# Antibody Fv variants against peptidyl-prolyl cis-trans isomerase C

Target, peptidyl-prolyl cis-trans isomerase C: MAKTAAAMHILVKEEKLALDLLEQLKNGGDFEKLAKKHSTCPSGKKGGHLGEFKQGQMVPAFDKVVFSCPELEPTGPLHTQFGYHIIKVLYRK

Starting Fv, numbered sequentially along each chain: VH: QITLKESGPTLVKPTQTLTLTCTFSGFSLSNPDNFLSWIRQPPGKALEWLALITSTDENLNNPSLKSRLTVTKDTSKNQVVLTMTNMDPVDTATYYCARQEDLFNFDYWGQGTLVTVSS VL: DIQMTQSPSSLSTSVGDRVTITCRASQGIAQGVAWYQQKPGKAPKLLIYEDDKLQSGVASRFSGSGSGTDFTFTISSLQPEDVATYFCQQILIFRSTFGQGTKLEIK

Folding the sequences together gives this model.
Amino acid sequence: MAKTAAAMHILVKEEKLALDLLEQLKNGGDFEKLAKKHSTCPSGKKGGHLGEFKQGQMVPAFDKVVFSCPELEPTGPLHTQFGYHIIKVLYRK
Amino acid sequence: QITLKESGPTLVKPTQTLTLTCTFSGFSLSNPDNFLSWIRQPPGKALEWLALITSTDENLNNPSLKSRLTVTKDTSKNQVVLTMTNMDPVDTATYYCARQEDLFNFDYWGQGTLVTVSS
Amino acid sequence: DIQMTQSPSSLSTSVGDRVTITCRASQGIAQGVAWYQQKPGKAPKLLIYEDDKLQSGVASRFSGSGSGTDFTFTISSLQPEDVATYFCQQILIFRSTFGQGTKLEIK
């Protein structure tokens, strides 16, 4: 059965930066502010929001994390061909 | 200067497999900041995104067409190949390849090639 | 899925007139909207990206605005060479959704 998720992410080129940002987020950092400052993805300009998407629409590694990780908790870093992602799932339905 | 050009058959019979080639210059898909998409437009209708090709071996296909689409690339020739199985008259469209830099908008497009599917 | 609905579907107006085309998203858009011009038999040309930013080499009479679900494309003073179909694009990582287009003609 196809599932839908809404998520945000921060995409960076280097793992060290991704780890630093994840630590900041665990310590109460502002996800949208960090996305605007650091993300190399165009979604960063809008606070990292990706909107809604269906299971199977992203690369497999990204998709797997989005549909298995705890909602509302910054998760990562996830390495893909695009770089390193920090992911925050807003909801699944 | 960035250019893209689509090539392949202009007429295909129903059930046949379509193979189109995009030949490009002025950028490289070995660079992970460059992306290429296949996009089609049925006559008089909206554009429909088909597939995203990245610098890796892992690509992304439109879910509504996923089982019918295969994309491959030959980085040494600056070519990307779209293969679409089981063609039907509703697949008649102009097929474009287009570049995205850093997942931004499609800033460079090929001229497109009209593919007609009819018996 | 995010549906992009344009209005009007067609528009006929005079040289020098202000043209307004709207695009409505089925849900809020955080990543931005782009606008394209397509002349018959030609590939689309990018005019506006990230809601309101003008692509290099594009005339300043073209502009975009909007946020959330409602986005507007404007031609401040229509020129004869602006006869074309215009459409919006929702920008989503790994996937794009396009509006159905607005055909603009000069009466």

All structures and binding effects described here are computed rather than measured.

## The CDR-L3 loop and the VH contacts

The first design carries VL F94I in CDR-L3, where the phenylalanine rests against target M58 and F82. Predicted affinity is about the same, and the starting Fv remains the template, the best design so far and the basis for the next mutation. The isoleucine touches target V59 and F82, while VL L92 reaches target Q57 and M58. A smaller hydrophobic residue seems acceptable, perhaps because its neighbors adjust.

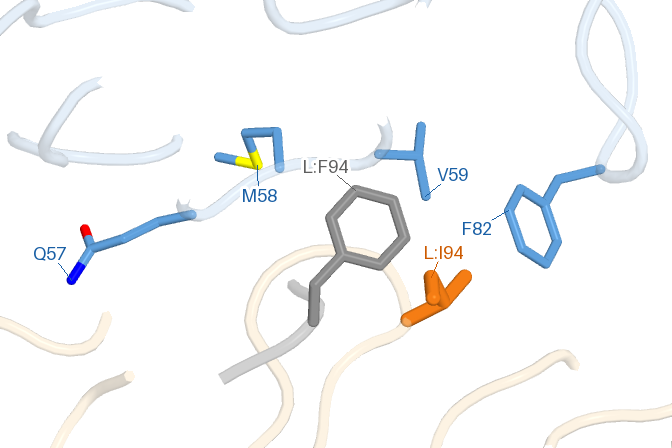
VL F94I beside target Q57, M58, V59 and F82, with the old side chain gray, the new one orange and target residues blue. Throughout, dashed lines are the polar contacts of just the one model drawn; the text goes by what most predictions agree on, which may be fewer bonds.

VH D33S replaces a CDR-H1 aspartate that forms a salt bridge with target K13. Predicted affinity rises, and this design becomes the template. The serine hydrogen-bonds to the same lysine, and elsewhere VL K53 no longer sits near the like charge of target K45. A neutral hydroxyl may hold target K13 at a lower cost in shed water, though the distant changes could also contribute.

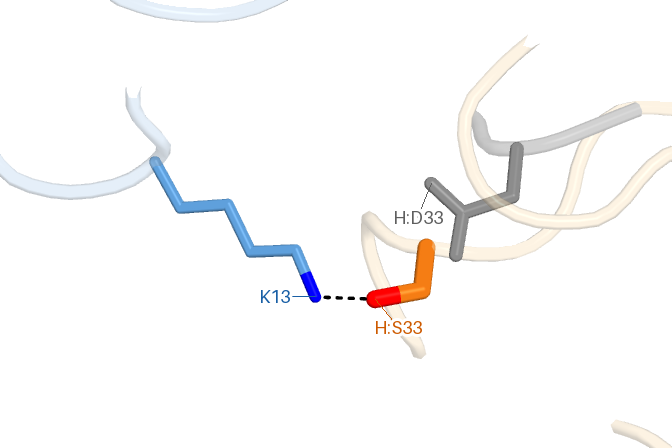
VH D33S beside target K13.

In CDR-L3, VL R95Y replaces an arginine that only grazes target G56 and Q57. The mutation leaves predicted affinity essentially unchanged and is not kept. The tyrosine lies against target Q57 and M58, but VL K53 again approaches target K45, and that repulsion may offset the added packing.

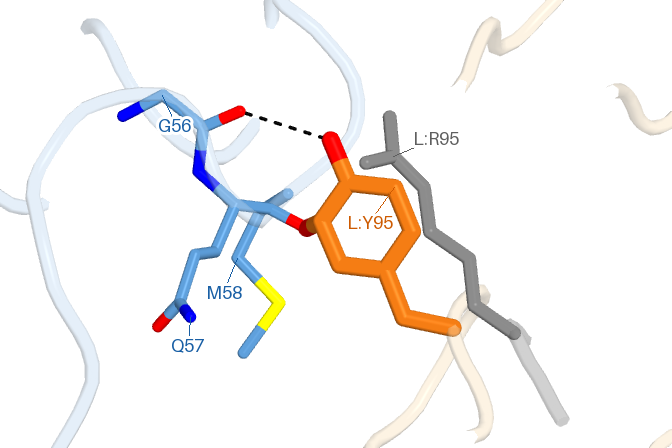
VL R95Y with target G56, Q57 and M58.

VH T56K alters a CDR-H2 threonine in contact with target Q81. It is expected to hurt binding, so the threonine stays. The lysine finds no lasting partner, and the hydrogen bond to target K13 passes from VH S33 to the backbone of VH P32. A short, branched side chain probably settles against target Q81 more readily than a long, flexible, charged one.

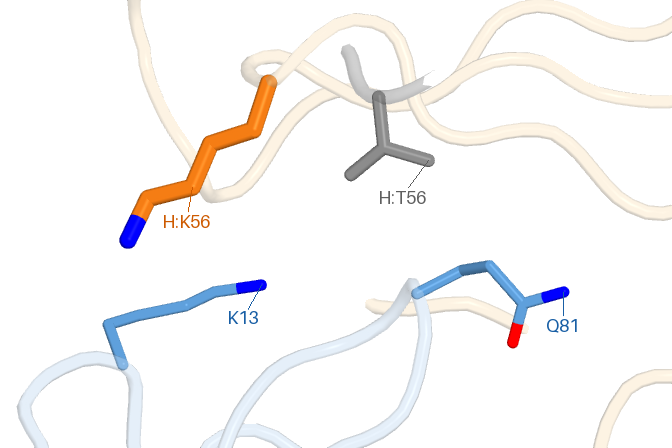
VH T56K with target K13 and Q81.

VL F94V shortens the CDR-L3 phenylalanine, which in this template touches target V59, F82 and H85. Predicted affinity holds level, and the template is unchanged. Of those contacts, the valine retains only target V59. The contacts do not explain why this costs so little, but, as with isoleucine, the ring appears dispensable at this stage.

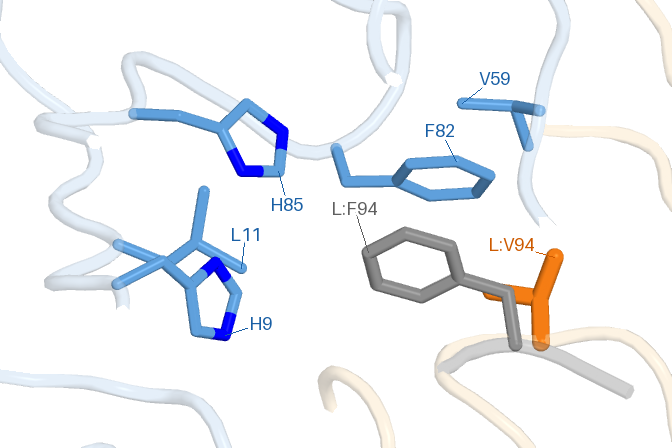
VL F94V among target H9, L11, V59, F82 and H85.

VH F35W enlarges the CDR-H1 ring that sits against target F82. Predicted affinity is lower, and the mutation is dropped. The tryptophan still meets target F82, but VH E58 loses its contact with the adjacent target Q81. The bulkier indole may disturb the fit of the surrounding loops.

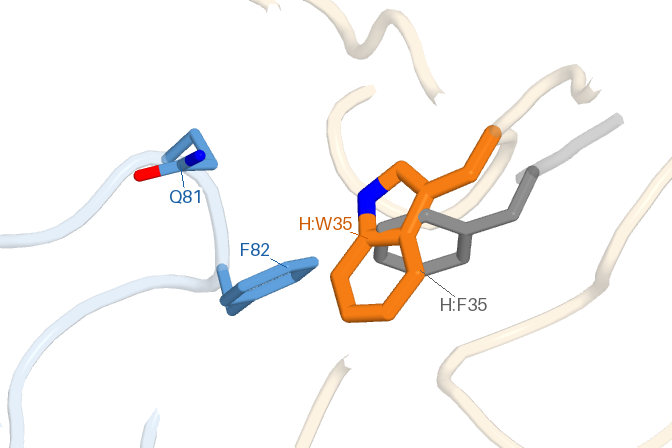
VH F35W beside target Q81 and F82.

## The CDR-L1 and CDR-H2 loops

VL A30S adds a hydroxyl to a CDR-L1 alanine that touches target L50. There is no appreciable change in predicted affinity, and the alanine is retained. The serine preserves that contact and hydrogen-bonds to the backbone of target H49 and L50. These bonds probably replace similar ones to water, leaving little net gain.

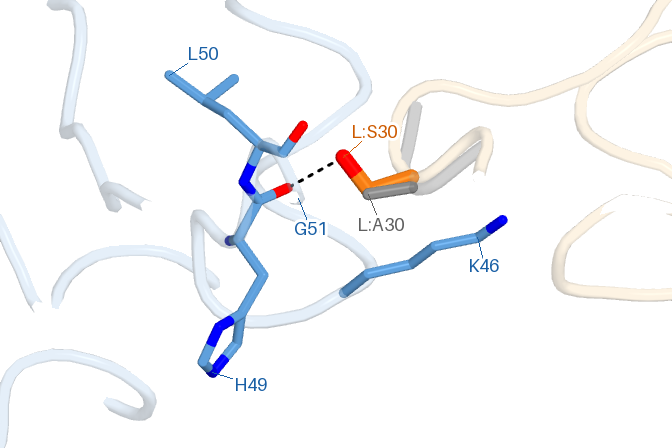
VL A30S with target K46, H49, L50 and G51.

VH S55H places a ring at a CDR-H2 position that has no stable contact with the target. Predicted affinity is similar to that of the template, which stays in place. The histidine only brushes target Q81, suggesting that this position lies too far toward the edge to add much.

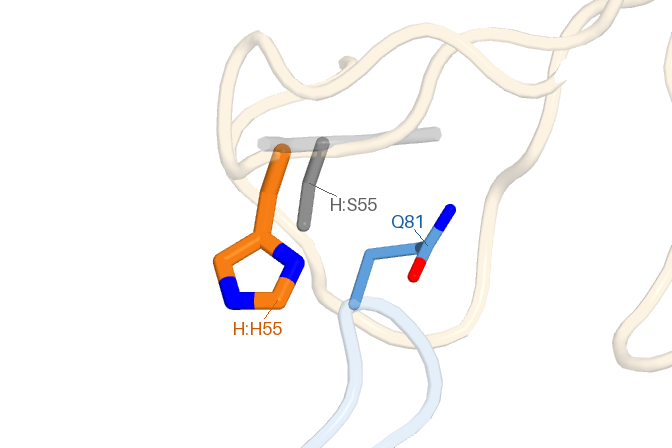
VH S55H near target Q81.

VL Q31N shortens a CDR-L1 amide in light contact with target C41, P42, S43 and L50. The mutation is expected neither to help nor to hurt, and it is not carried forward. The asparagine settles against target S43. Either length of amide seems to suit this partly polar loop surface.

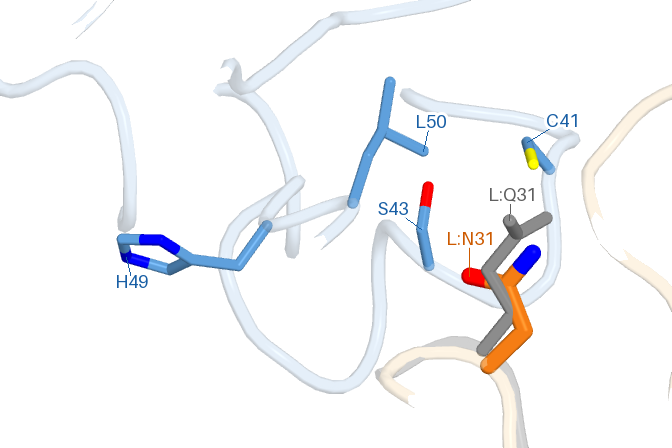
VL Q31N with target C41, S43, H49 and L50.

## Contacts around target M58 and P42

The next design combines VH N59L and VL I93G. The CDR-H2 asparagine makes marginal contact with target Q81, while the CDR-L3 isoleucine nestles against target L50, M58 and F62. Predicted affinity is higher, and both mutations enter the template.

VH L59 is just as peripheral, and VL G93 only skims target Q57, M58 and V59. Elsewhere, VH L60 gains target F82, and VL E50 exchanges its salt bridge with target K45 for contact with target P42. Glycine may let the Fv seat itself differently, but neither mutation is tested alone, so the gain belongs to the pair.

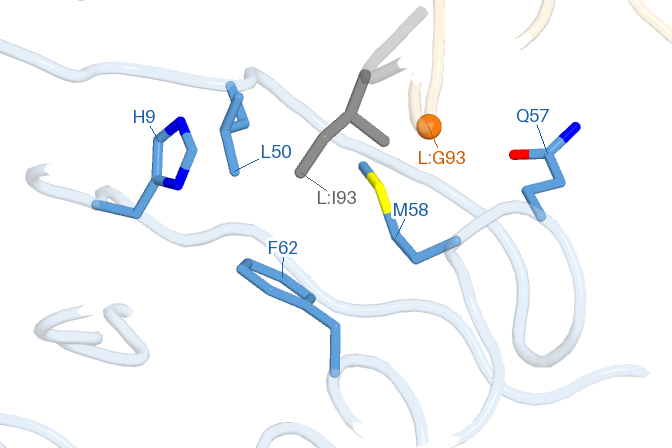
VL I93G among target H9, L50, Q57, M58 and F62.

VL E50I replaces the CDR-L2 glutamate that now lies against target P42. Predicted affinity rises sharply, making this design the template. The isoleucine contacts both target P42 and K45. In addition, VH D102 reaches target T40, VH L103 reaches target F82, and VL A30 forms a backbone hydrogen bond with target K46. The proline ring and the hydrocarbon stem of the lysine offer a nonpolar surface, which probably suits isoleucine much better than a carboxylate without its salt bridge.

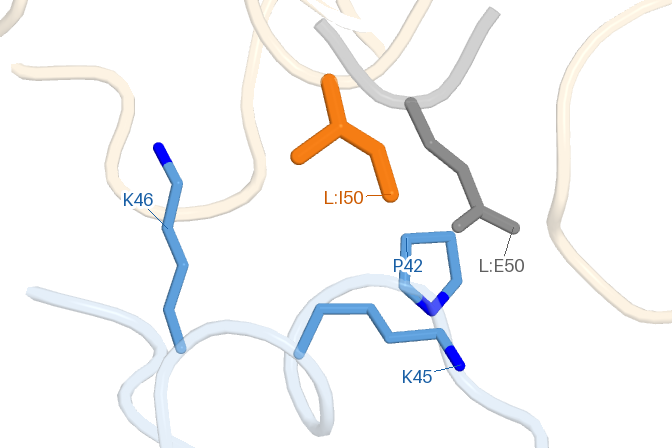
VL E50I beside target P42, K45 and K46.

VL Q31L puts a nonpolar residue in place of the CDR-L1 glutamine, which here rests on target S43 and L50. Predicted affinity falls, and the template keeps its glutamine. The leucine touches target C41 and S43 but not L50, and VH D102 loses target T40. Since asparagine is tolerated on an earlier template, polarity may matter more here than length.

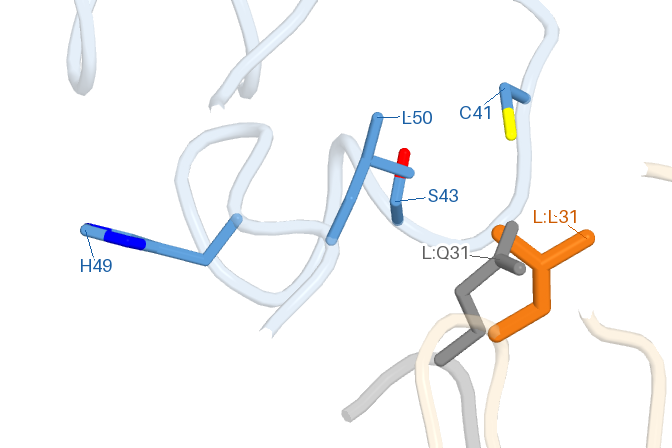
VL Q31L with target C41, S43, H49 and L50.

Also in CDR-L1, VL Q27T replaces a glutamine that hydrogen-bonds to target Q57. This design has lower predicted affinity and is set aside. The threonine makes no persistent contact, while VL A30 loses target L50 and VL I50 loses target P42. Although polar, threonine is probably too short to span the gap to target Q57.

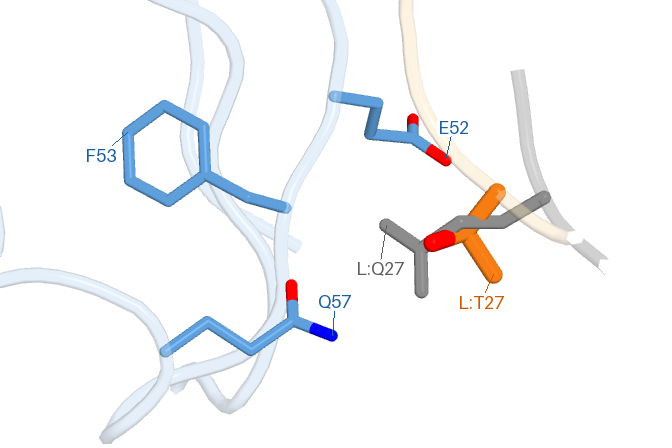
VL Q27T with target E52, F53 and Q57.

## Contacts around target F82 and the CDR3 loops

VH F35Y and VH F104Y together add hydroxyls to two rings, the first against target F82 and the second, in CDR-H3, against target P42 and K45. Predicted affinity hardly moves, and neither mutation is kept. VH Y35 holds target F82 and gains a hydrogen bond to target K13, whereas VH Y104 retains only target P42. VH T54 and T56 lose their contacts with target Q81. Gains and losses may cancel, though the separate effects are unknown.

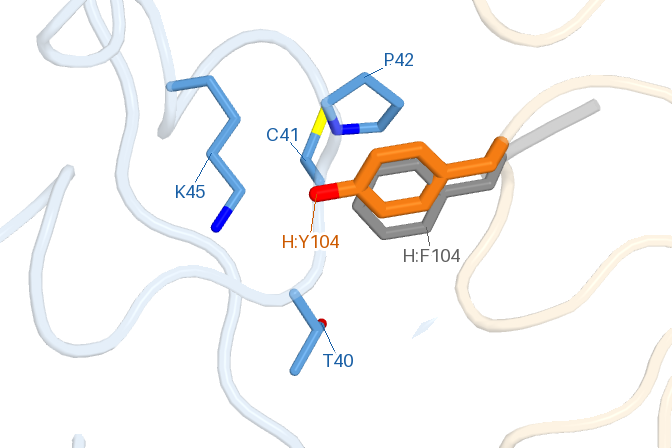
VH F104Y beside target T40, C41, P42 and K45.

VH F35M is paired with VL R95Y, replacing the ring against target F82 and an arginine at the fringe of target Q57 and M58. Predicted affinity falls steeply, and the template stands. The methionine still touches target F82, and the tyrosine only grazes target Q57. VH T54 and T56 again lose target Q81, and the backbone hydrogen bond between VL A30 and target K46 disappears. VL R95Y alone is neutral on an earlier template, so loss of the rigid ring at VH 35 is the likelier cause, although VH F35M is not tested by itself.

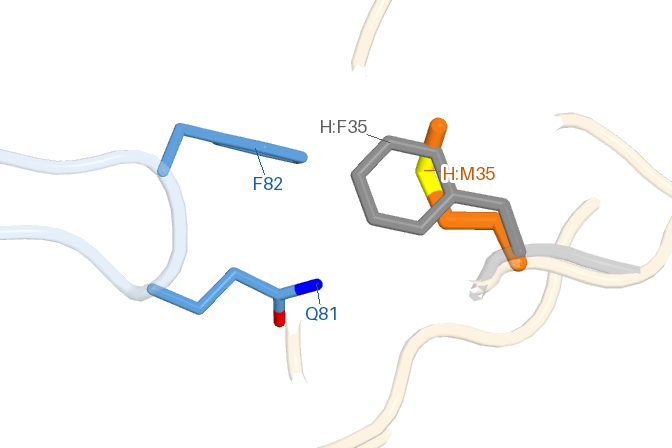
VH F35M beside target Q81 and F82, with the old binder laid onto the new pose.

## The whole interface

The best design carries VH D33S, VH N59L, VL I93G and VL E50I. Its predicted affinity is far higher than that of the starting Fv, and its interface is modelled with confidence.

Best design: VH: QITLKESGPTLVKPTQTLTLTCTFSGFSLSNPSNFLSWIRQPPGKALEWLALITSTDELLNNPSLKSRLTVTKDTSKNQVVLTMTNMDPVDTATYYCARQEDLFNFDYWGQGTLVTVSS VL: DIQMTQSPSSLSTSVGDRVTITCRASQGIAQGVAWYQQKPGKAPKLLIYIDDKLQSGVASRFSGSGSGTDFTFTISSLQPEDVATYFCQQILGFRSTFGQGTKLEIK

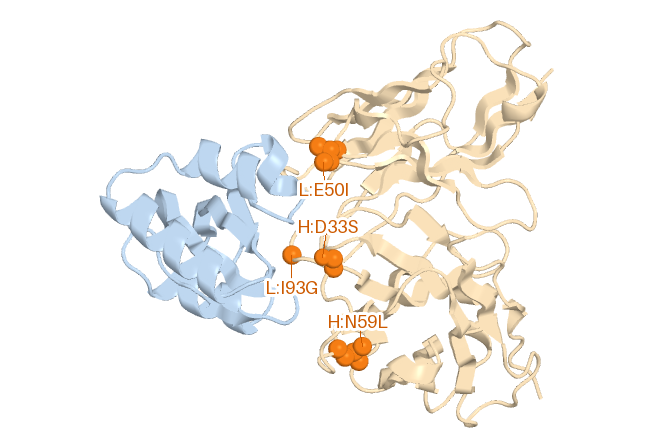
The whole complex, with the target pale blue, the binder pale orange and side chains that differ from the start as orange spheres.

The predictions favor nonpolar side chains on two patches of the target. Target P42 and K45 are covered by VH F104 and VL I50, and isoleucine in place of glutamate at VL 50 gives the largest predicted gain. Target F82 is met by VH F35, VH L103 and VL F94, the last of which also touches target H9, M58, V59 and F62. VH 35 appears to need a ring of about phenylalanine's size, whereas VL 94 accepts smaller hydrophobic residues on early templates. Glycine at VL 93 is favored in combination with leucine at VH 59.

Around these patches, the predictions favor polar residues of suitable reach: glutamine at VL 27 for target Q57, an amide at VL 31 beside target S43, threonine at VH 56 against target Q81, and serine over aspartate at VH 33. In the modelled complex, VH T54 also hydrogen-bonds to the backbone of target Q81, and the aspartates VH D102 and VL D51 pair with target K13 and K46, respectively, although these three positions are not varied.

The predictions argue against tryptophan, and probably methionine, at VH 35, lysine at VH 56, leucine at VL 31 and threonine at VL 27. Extra hydrogen bonds or packing at VL 30, VL 95 and VH 55 bring no clear predicted benefit.